Nanobody substitutions against a bacterial helix-turn-helix transcriptional regulator

The target was a bacterial helix-turn-helix transcriptional regulator, possibly a single domain of it, with this sequence: MKKKDIHITPDTYDPAVCPVARTLGIIGGKWKPLILYLVSEGVNRFGKLSACLPGISKHMLTRQLRELEEDGILIRAVYPEVPPRVEYALTEKGRSLSAVTMAIMKWGQENL

The starting nanobody, numbered sequentially along its chain, was: QVQLVESGGGLVQAGGSLRLSCAASESISSFYGMGWFRQAPGPEREFVATITISDGKTYYRNSVKGRFTISRDNAKNTVYLQMNNMKPEDTAVYYCAAIETEDLGDEDAYAYWGQGTQVTVSS

Modelled complex:
């Protein structure tokens, strides 16, 4: 693929296919970046996630986690205890976001 | 907002039976599971029984297995706990709870809780 100057105009830019827009559609918003960070740091149980995010309702946390699972970022592991135990983990795709999450954190530390 | 209302608690002689009911203010089909927890005088609430709403799979604390039966009636938005052969150690406040996730053992994951109903088993 050749390198070309890409000039953004109304006729050349489509947010539906922009990688920035598509990435933020998956991991953006108030809660998903925080959930991803917490899971990457070992906070992998629903109750612990809920406690770390006191402004989120449990219904909203459920929805956020299911969306991340549907997008291939998290996986839900069910262990056959009585009753079953559930843990959340990053998929390979989810782990590949660590550089992005670290960049966001570093920028925030330096600028906010 | 979802409300859970327990009923059926009270005083029973050892060896007796009680049936607890938990009526939900909305369709229970929206939950993954519902269950019962209990708290005696002491430090911690403990799991008693839970049921998955869609397929009716049940889980029990070992100390109540064989004596207690959890069931649901989706049409009435109600979950029941039949408690047979009751023992003094079953004395506690029983709480109904509902969960929207599969982590049935994580008490902190239960989003909705009733106010509790007292169960007292005299010896």
């Amino acid at each position: 693929m050749k390198k070309k100057d890409i000039h953004i105009t109304p006729d050349t830019y489509d947010p539906a296919v922009c990688p920035v827009a598509r990435t933020l559609g998956i991991i953006g918003g108030k809660w998903k970046p925080l959930i991803l960070y917490l899971v990457s740091e070992g906070v992998n149980r629903f109750g612990k996630l809920s406690a770390c995010l006191p402004g989120i309702s449990k219904h909203m946390l459920t929805r956020q986690l299911r969306e991340l699972e549907e997008d291939g970022i998290l996986i839900r592991a069910v262990y056959p205890e009585v009753p079953p135990r559930v843990e959340y983990a990053l998929t390979e795709k989810g782990r590949s976001l660590s550089a992005v999450t670290m960049a966001i954190m570093k920028w925030g530390q330096e600028n906010l | 907002q979802v409300q859970l209302v327990e009923s059926g608690g009270g005083l029973v002689q050892a060896g007796g039976s009680l049936r607890l009911s938990c009526a939900a203010s909305e369709s229970i089909s929206s939950f993954y599971g519902m269950g019962w927890f209990r708290q005696a005088p002491g430090p911690e609430r403990e799991f008693v029984a839970t049921i998955t709403i869609s397929d009716g799979k049940t889980y029990y604390r070992n100390s109540v297995k064989g004596r207690f039966t959890i069931s649901r009636d989706n049409a009435k938005n109600t979950v029941y706990l039949q408690m047979n052969n009751m023992k003094p150690e079953d004395t506690a406040v029983y709480y109904c709870a509902a969960i929207e996730t599969e982590d049935l053992g994580d008490e902190d994951a239960y989003a909705y809780w009733g106010q509790g109903t007292q169960v007292t088993v005299s010896s």

Nothing here was measured in the laboratory; all structures and effects on binding were computed predictions.

Round 1 changed Asp106 to Val in the nanobody's CDR3 loop, where the aspartate hydrogen-bonded to the backbone of the target's Gly47. The substitution was predicted to diminish binding greatly, and the starting design was kept. The complex could not be modelled reliably, but valine's side chain cannot accept a hydrogen bond, so a polar anchor was probably lost.

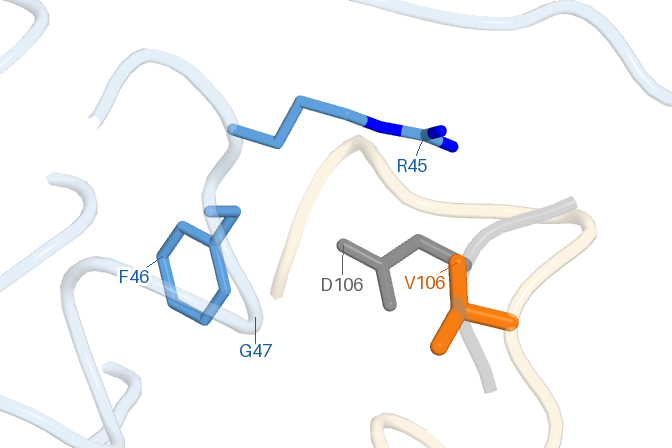
Asp106 to Val near the target's Arg45, Phe46 and Gly47, with the old side chain gray, the new one orange and target residues blue. Throughout, dashed lines are the polar contacts of just the one model drawn; the text follows the consensus of the predictions, so the two can differ.

Round 2 changed Leu104 to Ile, also in CDR3. The leucine rested against Pro83 and Pro84 in a target loop. By the model, this variant was less likely to bind, and it was dropped. Isoleucine touched only Pro83, and the nanobody's Tyr59 in CDR2 lost contact with the target's Val82. Branching closer to the backbone apparently suited the proline surface less well.

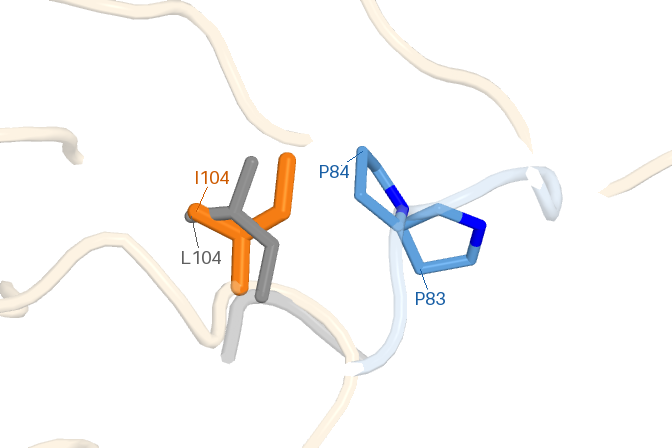
Leu104 to Ile beside the target's Pro83 and Pro84.

In round 3, Tyr110 to Leu replaced a CDR3 residue whose backbone hydrogen-bonded to the target's Lys58. Binding was predicted to diminish sharply, so tyrosine stayed. No dependable structure emerged. Leucine could make the same backbone bond, which suggested that the ring mattered for another reason, perhaps supporting the loop's shape.

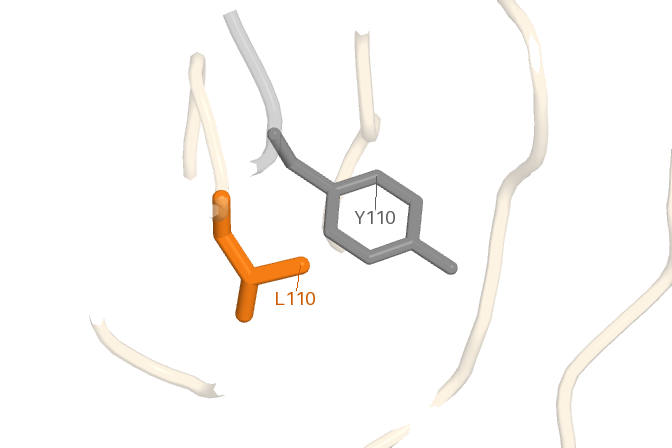
Tyr110 to Leu, with no target residue close enough to be drawn.

Round 4 changed Glu100 to Tyr in CDR3. The glutamate touched and hydrogen-bonded to His59 on a target helix, and made a backbone hydrogen bond to the target's Arg66. The substitution was predicted to boost binding and gave the best design so far. Tyrosine lost those bonds but lay across His59 and Thr62, suggesting that broad ring contact was worth more on this helix face.

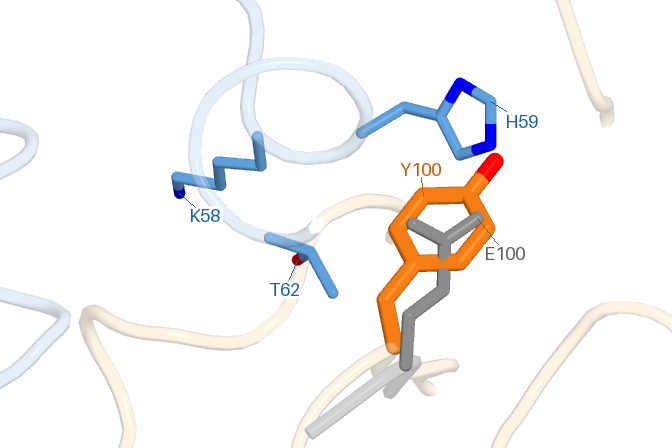
Glu100 to Tyr near the target's Lys58, His59 and Thr62.

Round 5 took that design and changed Gly105 to Gln, where the CDR3 glycine only grazed the target's Pro83 and Pro84. The result was more likely to bind, by the model, and glutamine was carried forward. It hydrogen-bonded to the target's Glu81 and the backbone of Pro83, leaned against Pro83 and Arg85, and had a backbone bond with Pro84. A long, neutral, polar side chain seemed to fill unused space between acidic and basic neighbors.

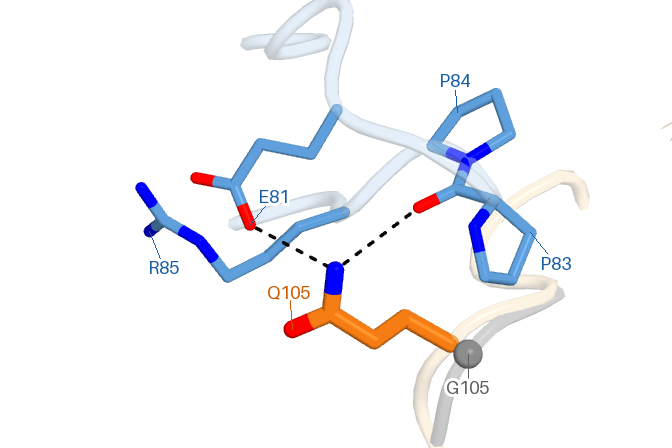
Gly105 to Gln among the target's Glu81, Pro83, Pro84 and Arg85.

Round 6 changed Tyr100 to Glu, at a point when the ring touched the target's Lys58, His59 and Thr62. This reversal was predicted to diminish binding and was discarded. Glutamate regained its hydrogen bond to His59 but left the other residues uncovered, again suggesting that coverage mattered more.

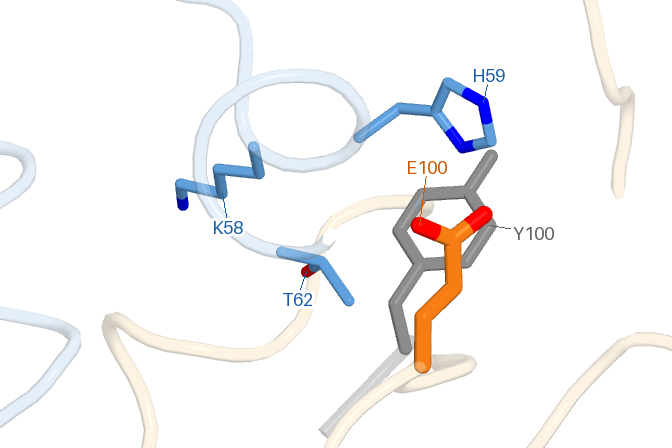
Tyr100 to Glu near the target's Lys58, His59 and Thr62.

Round 7 tried Tyr100 to Thr, replacing the same ring over the target's Lys58, His59 and Thr62. The model rated this design less likely to bind, and tyrosine was retained. Threonine hydrogen-bonded to Thr62 but was probably too short to span the helix face.

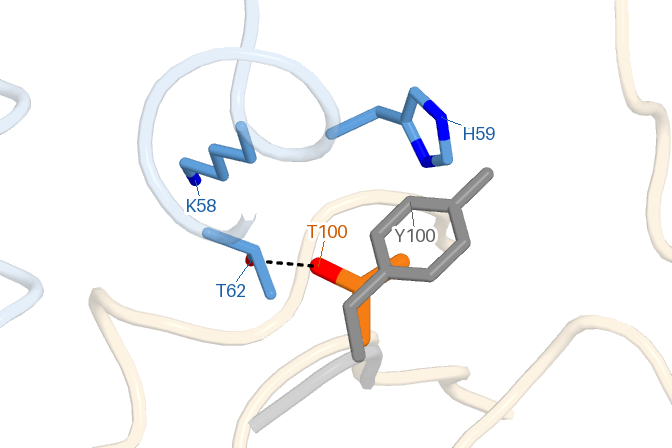
Tyr100 to Thr near the target's Lys58, His59 and Thr62.

Round 8 changed Asp103 to Glu in CDR3. The aspartate formed a salt bridge with the target's Arg45, touched Arg85 and Val86, and hydrogen-bonded to the Val86 backbone. The substitution was predicted to diminish binding severely and was not kept. The salt bridge survived, but the hydrogen bond moved to the backbone of the target's Phe46. The nanobody's Leu104 also lost its packing and backbone bond with Pro84, and Gln105 its bond to Glu81. The extra methylene probably displaced this stretch of CDR3.

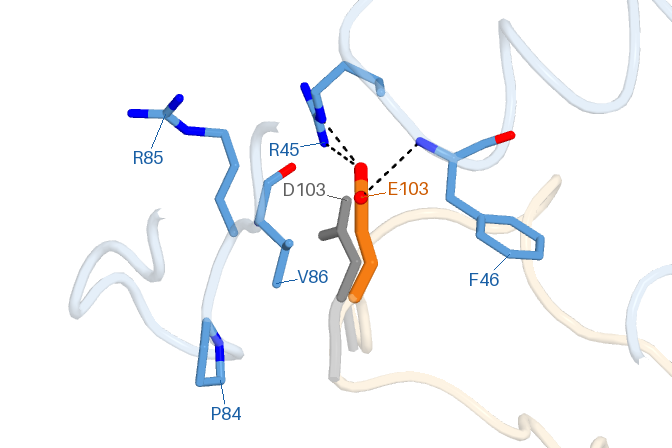
Asp103 to Glu among the target's Arg45, Phe46, Pro84, Arg85 and Val86.

Round 9 changed Tyr110 to Trp, at the residue whose backbone bonded to the target's Lys58. Predicted binding was essentially unchanged, and tyrosine remained. Tryptophan preserved the backbone bond, consistent with another aromatic ring filling the same supporting role.

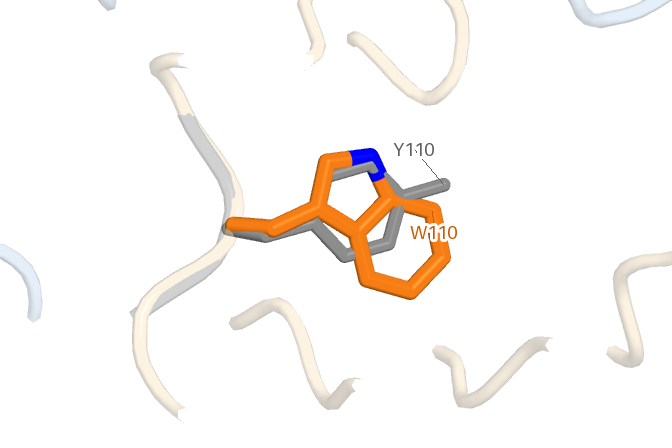
Tyr110 to Trp, with no target residue close enough to be drawn.

In round 10, Thr101 to His replaced a CDR3 residue that lay against the target's Phe46. This was predicted to boost binding, and the variant became the best design so far. Histidine kept that contact, reached Val86 and Tyr88 on a target strand, and hydrogen-bonded to Tyr88. A compact polar ring appeared to suit a largely hydrophobic patch that also offered a hydroxyl group.

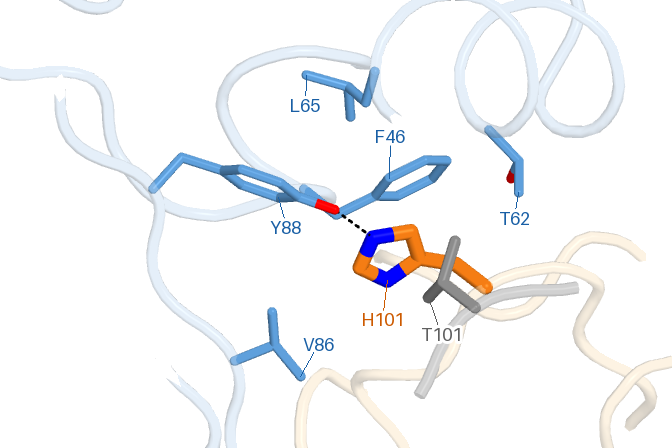
Thr101 to His among the target's Phe46, Thr62, Leu65, Val86 and Tyr88.

Round 11 repeated Asp103 to Glu, now alongside His101. The aspartate still engaged the target's Arg45, Arg85 and Val86. By the model, the variant was far less likely to bind, and it was set aside. This time glutamate kept the aspartate's contacts, and the nanobody's Glu102 gained contact with the target's Arg76. However, Leu104 again came away from Pro84, and Gln105 left Arg85. The cost of the longer side chain seemed to fall on its neighbors.

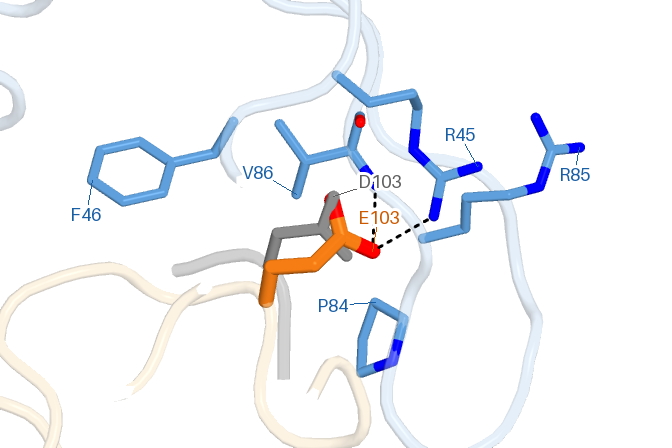
Asp103 to Glu in the His101 design, among the target's Arg45, Phe46, Pro84, Arg85 and Val86.

Round 12 changed Tyr100 to Trp, where the tyrosine now covered the target's His59 and Thr62. The model found the design about as likely to bind as before, so tyrosine stayed. Tryptophan touched Lys58 as well, but a tyrosine-sized ring was apparently enough.

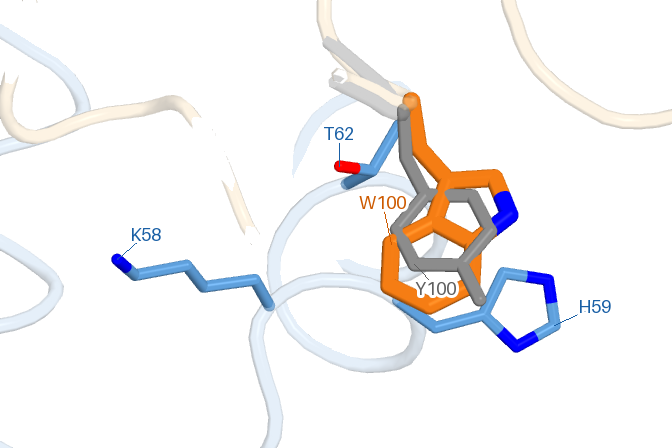
Tyr100 to Trp near the target's Lys58, His59 and Thr62.

Round 13 changed Tyr110 to Asp, again at the backbone contact with the target's Lys58. The substitution was predicted to diminish binding greatly and was dropped. The model could not place the nanobody with any certainty. Together with the leucine and tryptophan results, this pointed to a need for an aromatic ring, though the target contacts did not explain why.

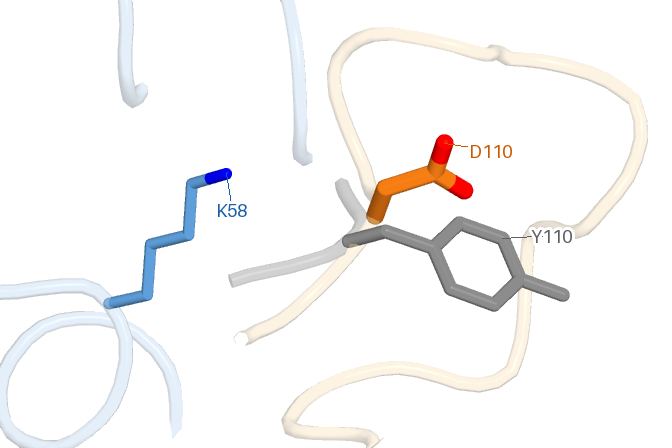
Tyr110 to Asp near the target's Lys58.

Round 14 tested Asp106 to Arg, replacing the side chain that bonded to the backbone of the target's Gly47. This design was less likely to bind, by the model, and aspartate was kept. Arginine lost that bond and pressed against the target's like-charged Arg45. The nanobody's Asp103 and Gln105 lost contact with Arg85, and Leu104 lost its backbone bond with Pro84. As with valine, the missing anchor was a likely cause, here perhaps compounded by repulsion.

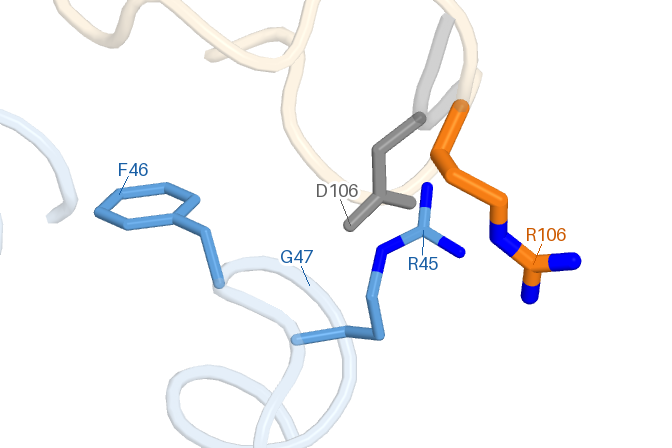
Asp106 to Arg near the target's Arg45, Phe46 and Gly47.

Round 15 changed Asp108 to Asn in CDR3. The aspartate touched the target's Gly47 and made a backbone hydrogen bond to Lys58. The substitution was predicted to leave binding about level and was not adopted. Asparagine kept the backbone bond without touching Gly47, so neither that contact nor the charge seemed essential.

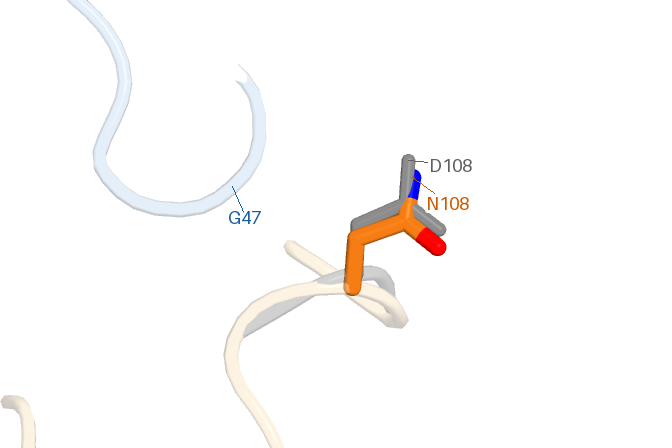
Asp108 to Asn beside the target's Gly47.

Round 16 changed His101 to Phe. The histidine nestled against the target's Phe46, Val86 and Tyr88 and hydrogen-bonded to Tyr88. Binding was predicted to diminish sharply, and histidine stayed. Phenylalanine kept the packing and reached the target's Leu65, while the nanobody's Tyr100 gained a backbone bond to Arg66, but the hydrogen bond to Tyr88 disappeared. That loss, or the larger ring's fit, probably outweighed the added contact.

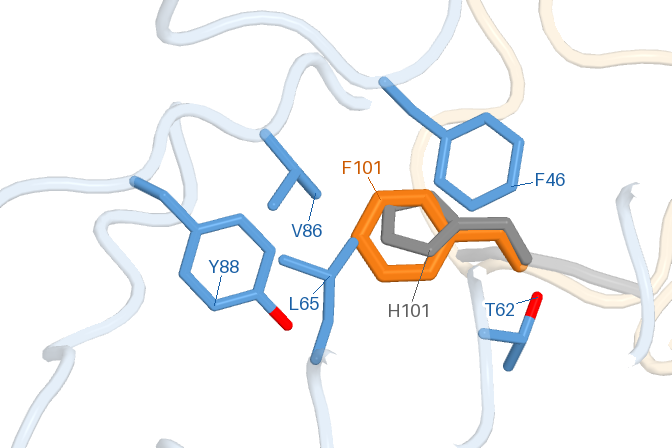
His101 to Phe among the target's Phe46, Thr62, Leu65, Val86 and Tyr88.

The best design overall came from round 10 and combined Glu100 to Tyr, Thr101 to His and Gly105 to Gln. By the model, it was far more likely to bind than the starting nanobody, and its interface was predicted with confidence. Its sequence was: QVQLVESGGGLVQAGGSLRLSCAASESISSFYGMGWFRQAPGPEREFVATITISDGKTYYRNSVKGRFTISRDNAKNTVYLQMNNMKPEDTAVYYCAAIYHEDLQDEDAYAYWGQGTQVTVSS

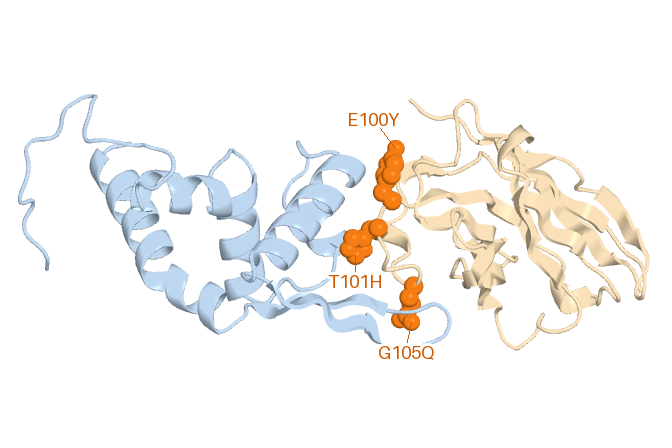
The final complex, with the target pale blue, the nanobody pale orange and the side chains that differ from the start as orange spheres.

The predictions favored an interface carried mainly by CDR3. They preferred a large aromatic side chain at nanobody position 100 over the target's His59 and Thr62, histidine at 101 against Phe46, Val86 and Tyr88, and glutamine at 105 along the stretch from Glu81 to Arg85. They also favored keeping aspartate at 103 for the target's Arg45 and Val86, leucine at 104 for Pro83 and Pro84, aspartate at 106 for the Gly47 backbone, and an aromatic ring at 110. Position 108 tolerated a neutral amide. The nanobody's framework Phe47 and CDR2 Tyr59 also rested against the target's proline-rich loop, but neither was varied.

The choices to avoid, according to the model, were smaller polar residues at 100, phenylalanine at 101, a longer acid at 103, isoleucine at 104, valine or arginine at 106, and non-aromatic residues at 110. Added contact was favored where it left the surrounding CDR3 contacts in place and, at the target's Tyr88, supplied a hydrogen-bonding partner.